Designing a minibinder for a Clostridium TrkA-N domain-containing protein

This site poses the problem of covering exposed methionines and leucines while accommodating the charged and polar groups around them. A binder gains by burying the nonpolar surface, but pays for any charge it strips of water and leaves without a partner. The target is a TrkA-N domain-containing protein from Clostridium, possibly just one domain of it, and the binder has 65 residues. All structures and outcomes here are computed, and none has been tested experimentally.

Target sequence: MYNAIIGTGIFTKLLIENFIESNKNIILISNKDDLEKFKNDTSIIKKSLDIKNSKLIRYEILSKNYSKTIIYTDNDMLTLMLAESLKDIDNIYAIFNSKSINKLVTSNCNCLFIDEIFKKYFNEEIL

Starting binder: SELSPAQISMAYFRLAFVRYDLGDDAAQAEMDELLDRFTEEDKKEFSKDDLEFLEEMKRRRRARQ

Modelled complex:
Amino acid sequence: MYNAIIGTGIFTKLLIENFIESNKNIILISNKDDLEKFKNDTSIIKKSLDIKNSKLIRYEILSKNYSKTIIYTDNDMLTLMLAESLKDIDNIYAIFNSKSINKLVTSNCNCLFIDEIFKKYFNEEIL
Amino acid sequence: SELSPAQISMAYFRLAFVRYDLGDDAAQAEMDELLDRFTEEDKKEFSKDDLEFLEEMKRRRRARQ
Repeated sequence: MYNAIIGTGIFTKLLIENFIESNKNIILISNKDDLEKFKNDTSIIKKSLDIKNSKLIRYEILSKNYSKTIIYTDNDMLTLMLAESLKDIDNIYAIFNSKSINKLVTSNCNCLFIDEIFKKYFNEEIL
Repeated sequence: SELSPAQISMAYFRLAFVRYDLGDDAAQAEMDELLDRFTEEDKKEFSKDDLEFLEEMKRRRRARQ
């Protein structure tokens, strides 16, 4: 059973590392140029798809029955578009860089906000 | 912090595109209206990916005419 990561961003290597350490199978789905940055991550499956094409991504997710699907890109507008396109599918997680996008999220997917998570951790662990 | 009006309009444009892509043909008129309202000042706030998306949607509109 595979988990899908759609897109890449600054924390993608960490996400991959966490899945591998948990003995979970992952497929990284992104543009070809994005995947070149992960050519040495040989323990994961990589699939080149145009992630700016939300319909193409939707067909991939509907056809493959992934355990969890994680949408994470450097562009919160692209992440929003993809999350909305997948809103009727179970086990979709969207990771946004900024909490400010939250008021525009109408999807049923679980949302995480990197800036909010950092602030919470900083307050709990340092302050 | 807060999204600017231009960024909010871009988000609505992306959401309208999804509705259109999923079969809501009425969303195309919403997209076309937003395309006409984006100013050069708005575009200064858009990422490269968002600018390319706008240009692609403009190309598609021209192809329909």

The binder initially lays helix 1 across target Met77, Leu80, Met81 and Leu104, while helix 4 reaches target Lys52 and Asn75. Each round mutates the baseline, meaning the best binder so far.

Round 1. Q7N shortens a helix 1 amide that only grazes target Met77. The modelled interface improves, and this becomes the baseline. Asn7 packs against that methionine, although binder Ser1 loses a backbone hydrogen bond to target Ser100. The shorter side chain may settle more readily on this surface.

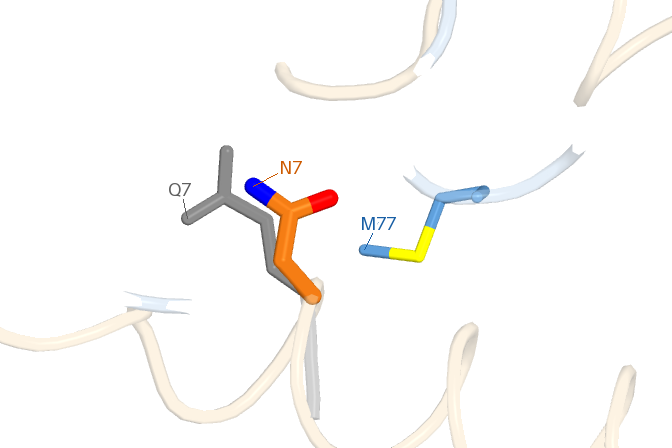
Q7N beside target Met77, with the old side chain gray, the new one orange and target residues blue. The close-ups each come from a single predicted structure, whose polar contacts are dashed; the text follows the consensus of the predictions, so the two can differ.

Round 2. I8V+L15K+F17W changes three helix 1 residues: Ile8 has no steady contact, Leu15 rests on target Leu80 and Glu84, and Phe17 on target Met81. The combination is predicted to stabilize the complex and is carried forward. Lys15 keeps the leucine's packing and adds a hydrogen bond to the target's Leu104 backbone, plausibly because it offers both a hydrocarbon stem and a polar tip. Trp17 stays on target Met81 and Val8 brushes target Leu104. The credit cannot be divided among them.

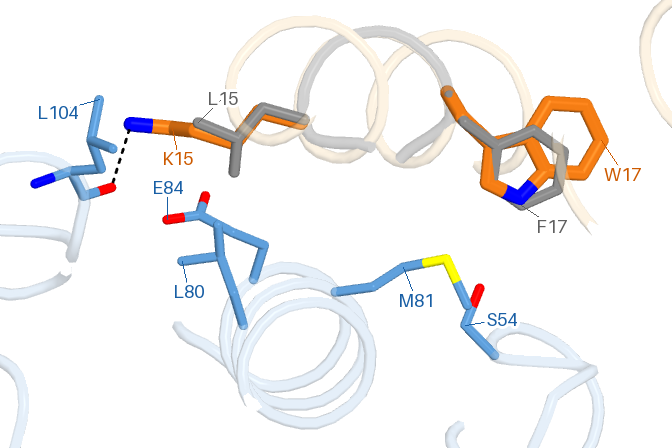
L15K and F17W with target Ser54, Leu80, Met81, Glu84 and Leu104.

Round 3. E2I+V8A+D21Y replaces Glu2, salt-bridged to target Lys103; Val8, at the edge of target Leu104; and Asp21, which packs and hydrogen-bonds with target Lys55. The modelled interface deteriorates sharply, leaving no reliable placement for the binder. Removing two acids near target lysines could be responsible, but no mutation is isolated.

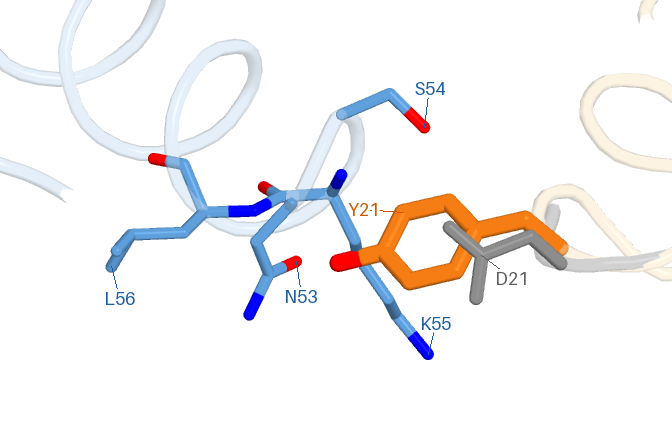
D21Y, overlaid on the baseline pose, with target Asn53, Ser54, Lys55 and Leu56.

Round 4. K15R+D21K+E52N alters Lys15, bonded to the target's Leu104 backbone; Asp21, against target Lys55; and helix 4's Glu52, paired with target Lys52. Together they are predicted to destabilize the complex severely, and the binding geometry becomes uncertain. Making the binder more positive opposite target lysines is a plausible cause.

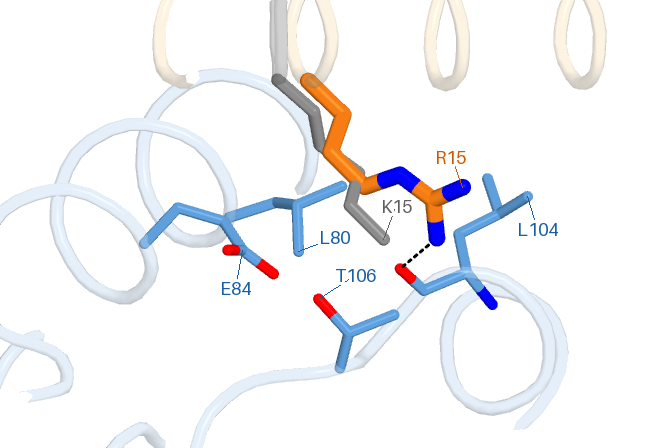
K15R with target Leu80, Glu84, Leu104 and Thr106.

Round 5. V18A trims a helix 1 valine lying on target Met81, Glu84 and Ser85. This is predicted to stabilize the complex, so Ala18 joins the baseline. It retains the last two contacts, while binder Leu22 gains packing on target Arg58 and Ser85, and binder Glu2 loses its salt bridge. A small, helix-favoring residue probably lets the two helices sit more comfortably together.

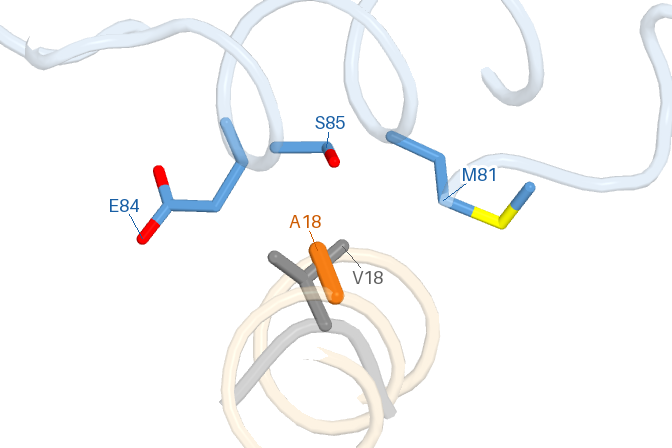
V18A with target Met81, Glu84 and Ser85.

Round 6. R14V+L22T+D50N replaces Arg14, on target Met77 and Met81; Leu22, on target Arg58 and Ser85; and helix 4's Asp50, which touches target Met77 and hydrogen-bonds to target Asn75. The modelled interface improves and all three are kept. Val14 covers target Leu80 and Met81, Thr22 keeps the leucine's partners, and Asn50 keeps the hydrogen bond. Binder Phe53 now also reaches target Lys52, Met77 and Leu78, though binder Glu52 loses its salt bridge and Asn7 its packing. Clearing two charges from the nonpolar patch may explain the joint gain.

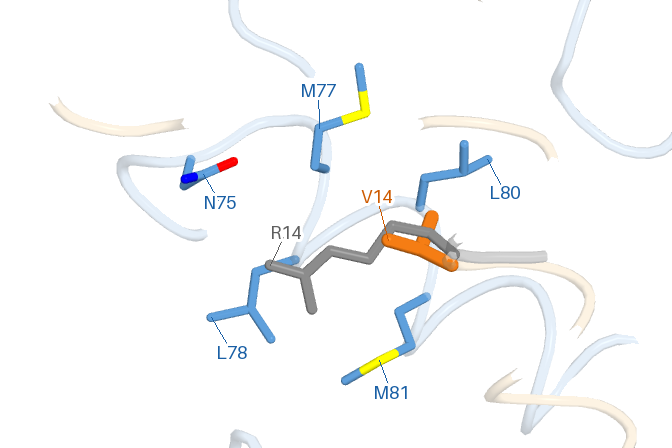
R14V with target Asn75, Met77, Leu78, Leu80 and Met81.

Round 7. D21M removes the carboxylate that hydrogen-bonds to target Ser54 and lies against target Lys55. The mutation is predicted to destabilize the complex. Met21 still packs on the lysine but loses the hydrogen bond, and binder Phe53 withdraws from target Lys52, Met77 and Leu78. Nonpolar contact seems a poor substitute for an acid here.

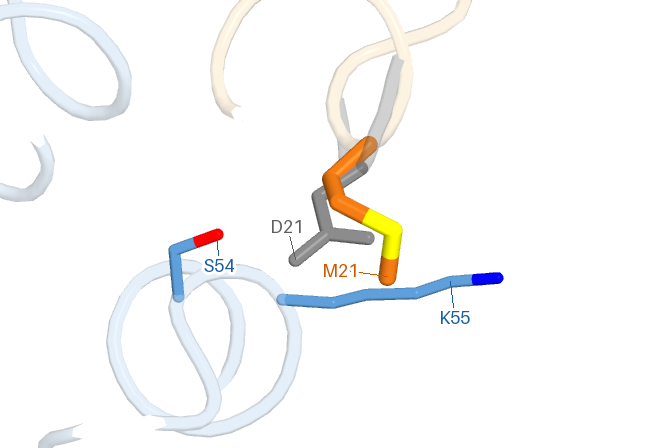
D21M with target Ser54 and Lys55.

Round 8. E2S+N50Q+M57F changes loop residue Glu2, barely in reach of target Ser100, and two helix 4 residues: Asn50, bonded to target Asn75, and Met57, on target Met81. The modelled interface deteriorates greatly. Gln50 trades the hydrogen bond for contact with target Met77, Phe57 finds no steady partner, and binder Arg60 loses its salt bridge to target Asp50. Helix 4 may have little room for larger residues at these two positions.

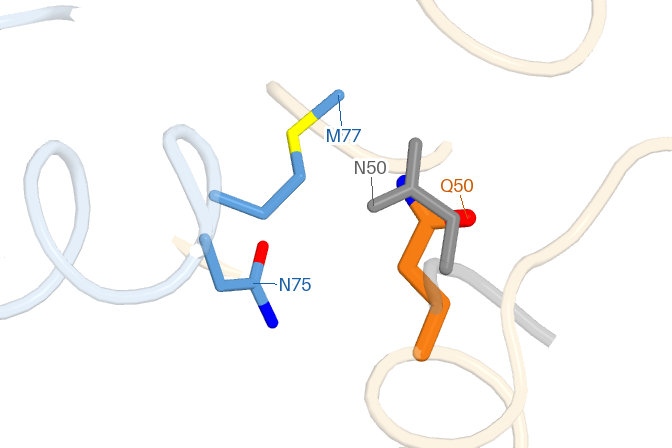
N50Q with target Asn75 and Met77.

Round 9. V14I+K15M+F53W acts on the center, where Val14 covers target Leu80 and Met81, Lys15 bonds to the target backbone, and Phe53 spans target Lys52, Met77, Leu78 and Met81. The set is predicted to destabilize the complex strongly. Ile14 loses target Leu80, Met15 packs without the hydrogen bond, and Trp53 loses target Lys52. Added bulk and the missing bond could both contribute.

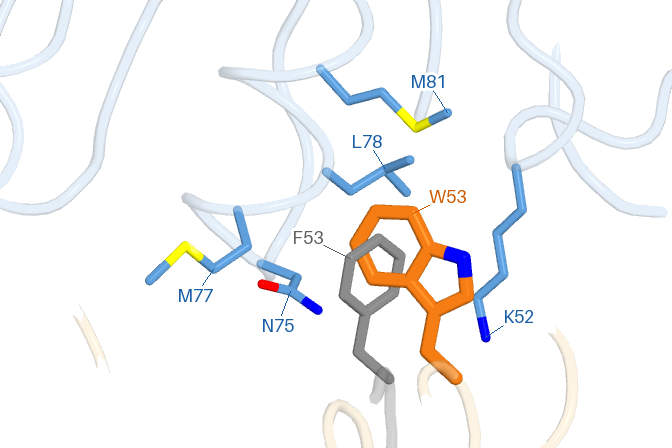
F53W with target Lys52, Asn75, Met77, Leu78 and Met81.

Round 10. D49E lengthens a helix 4 acid that skims target Asp74 and Asn75. The modelled interface is essentially unchanged, and the baseline stands. Glu49 only brushes the asparagine, so either acid seems too peripheral to matter.

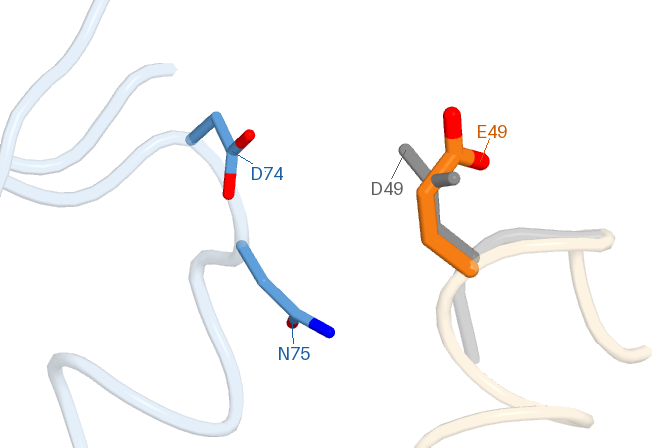
D49E with target Asp74 and Asn75.

Round 11. E2F+N7F+A18K replaces Glu2 and Asn7, which graze target Ser100 and Met77 respectively, and Ala18, now against target Met81, Glu84 and Ser85. A large destabilization is predicted, with no dependable docking arrangement. Lysine may crowd a spot where trimming helped, though either phenylalanine could also be at fault.

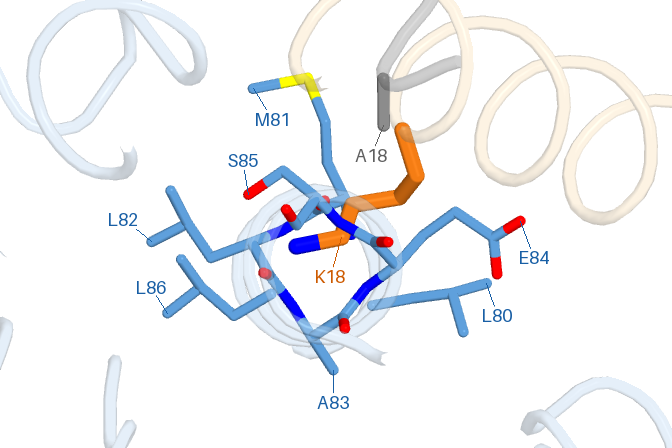
A18K, overlaid on the baseline pose, with target Leu80 through Leu86.

Round 12. V14R+A18I+T22L enlarges three helix 1 residues, which together cover target Arg58, Leu80, Met81, Glu84 and Ser85. The modelled interface deteriorates so far that the binder cannot be placed with confidence. Arg14 and Leu22 were both accommodated in round 5, so suspicion falls on the bulk of Ile18, without proof.

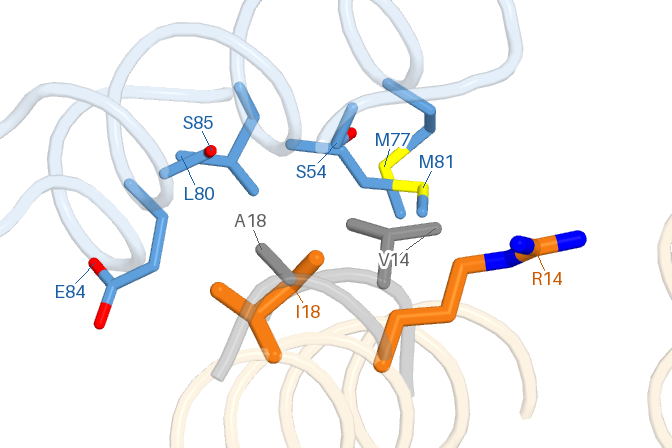
A18I and V14R with target Ser54, Met77, Leu80, Met81, Glu84 and Ser85.

Round 13. T22I+D49R+F53Y changes Thr22, on target Arg58 and Ser85; Asp49, near target Asp74; and Phe53, on the nonpolar patch. These mutations are predicted to destabilize the complex. Ile22 keeps its partners and Arg49 forms a salt bridge with target Asp74, but Tyr53 loses both target methionines and binder Arg60 loses target Asp50. The new ion pair apparently cannot offset those losses.

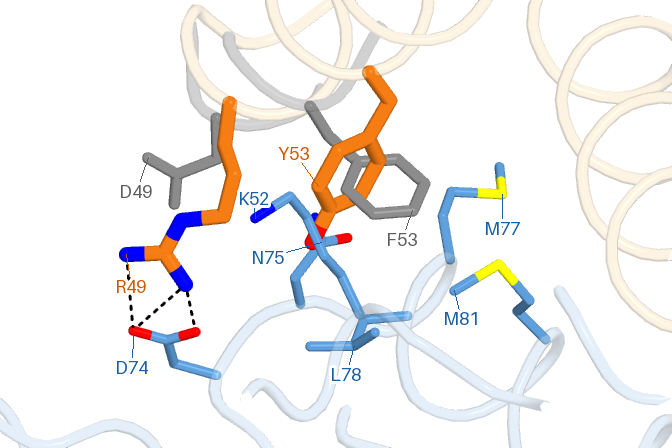
F53Y and D49R with target Lys52, Asp74, Asn75, Met77, Leu78 and Met81.

Round 14. E56D shortens a helix 4 acid that packs on target Lys52. Predicted stability holds about level, so Glu56 stays. Asp56 makes a salt bridge with that lysine, which may only repay the lost packing and the cost of shedding water.

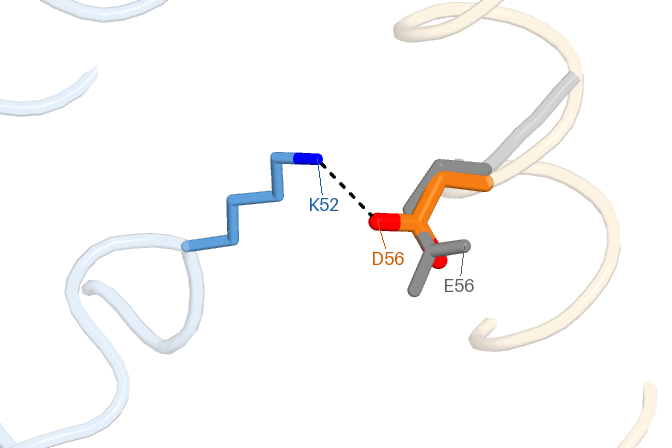
E56D with target Lys52.

Round 15. K15Y puts a ring in place of the lysine that crosses target Leu80 and Glu84 to reach the Leu104 backbone. The modelled interface deteriorates markedly. Tyr15 itself gains contacts, packing on target Leu104 and Thr106 and hydrogen-bonding to both backbones. However, binder Tyr12 loses target Leu104, Phe53 loses target Met77, and binder Glu56 approaches the like charge of target Asp50. The ring may fit only by displacing the rest of the binder.

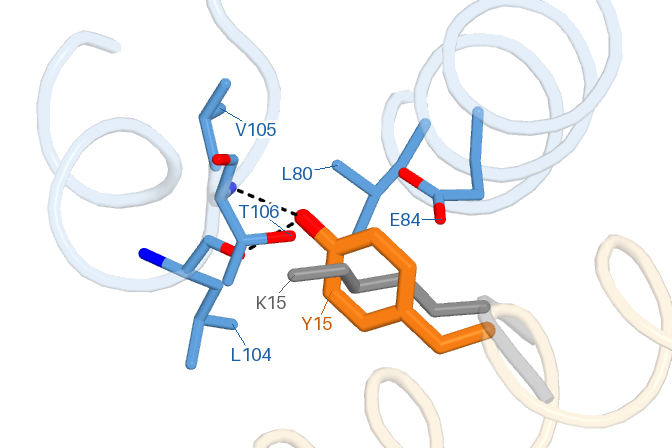
K15Y with target Leu80, Glu84, Leu104, Val105 and Thr106.

Round 16. K15R, now on its own, changes the same lysine on target Leu80 and Glu84 while preserving its charge. It is predicted to destabilize the complex. Arg15 keeps the backbone hydrogen bond and adds target Thr106, but binder Phe53, Glu56 and Met57 each lose a contact. As with tyrosine, a broader tip appears to unseat helix 4.

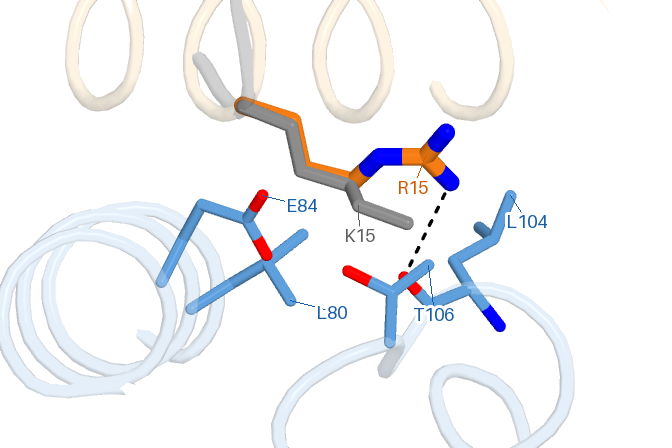
K15R alone, with target Leu80, Glu84, Leu104 and Thr106.

Round 17. D21N neutralizes the aspartate beside target Ser54 and Lys55 with little change in shape. The modelled interface deteriorates. Asn21 keeps both the hydrogen bond and the packing, yet binder Phe53 loses the same contacts as in round 7. This suggests that the negative charge near the lysine matters, even without a direct salt bridge.

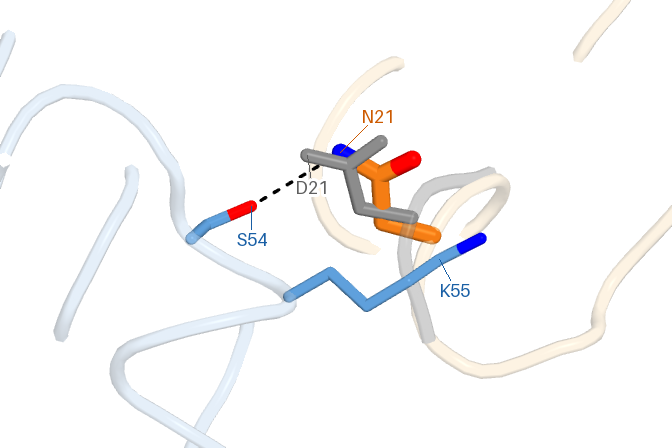
D21N with target Ser54 and Lys55.

Round 18. R19Q replaces a helix 1 arginine in faint contact with target Glu84 and Lys87. No appreciable change in stability is predicted, and Arg19 is retained. Gln19 packs and hydrogen-bonds with the glutamate, but such a bond at the rim may be worth little more than one to water.

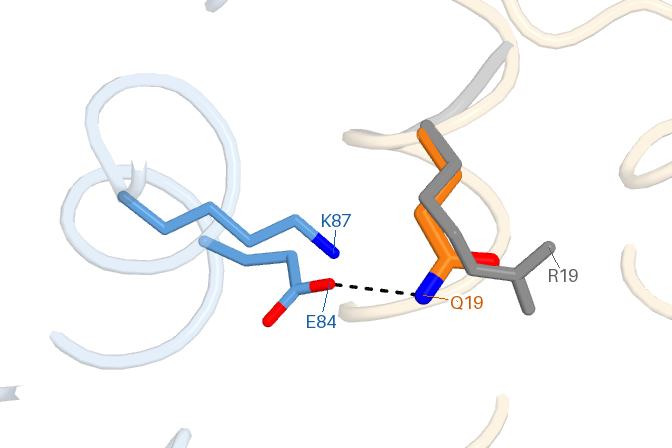
R19Q with target Glu84 and Lys87.

Round 19. L3T+W17L+R60Q changes loop residue Leu3, on target Ser100 and Ile101; Trp17, on target Met81; and helix 4's Arg60, which pairs with target Asp50 and bonds to the target's Lys52 backbone. The trio is predicted to destabilize the complex. Leu17 keeps its contact, but Thr3 barely reaches the serine and Gln60 has no steady partner. Binder Asp49 gains polar contacts, yet losing anchors at both ends of the chain probably outweighs them.

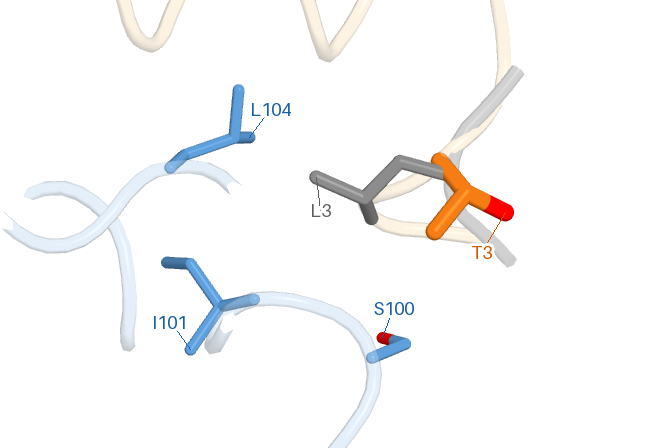
L3T with target Ser100, Ile101 and Leu104.

The best design is that of round 6, Q7N+I8V+R14V+L15K+F17W+V18A+L22T+D50N. Its interface is modelled with confidence, and it is predicted to form a far more stable complex than the starting binder.

Final binder: SELSPANVSMAYFVKAWARYDTGDDAAQAEMDELLDRFTEEDKKEFSKDNLEFLEEMKRRRRARQ

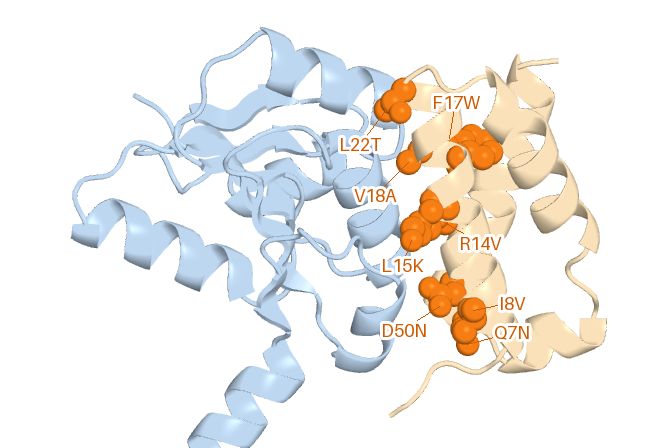
The final complex, with the target pale blue, the binder pale orange and the side chains that differ from the start as orange spheres.

The predictions favor close nonpolar cover of target Met77, Leu78, Leu80, Met81 and Leu104, supplied by binder Met10, Ala11, Tyr12, Val14, Trp17, Phe53 and Met57, with Leu3 on target Ile101. Around that core, they most clearly favor a small residue at binder position 18, a slender lysine at 15 reaching the target backbone, and aspartate at 21 beside target Ser54 and Lys55. Support for binder Thr22, Asn50 and Arg60 comes only from combined mutations. They disfavor added bulk at 15, loss of the charge at 21 and, less certainly, larger residues at 18, 50, 53 and 57. New polar contacts at the rim bring little predicted benefit, especially if Phe53 gives up its hold on the nonpolar patch.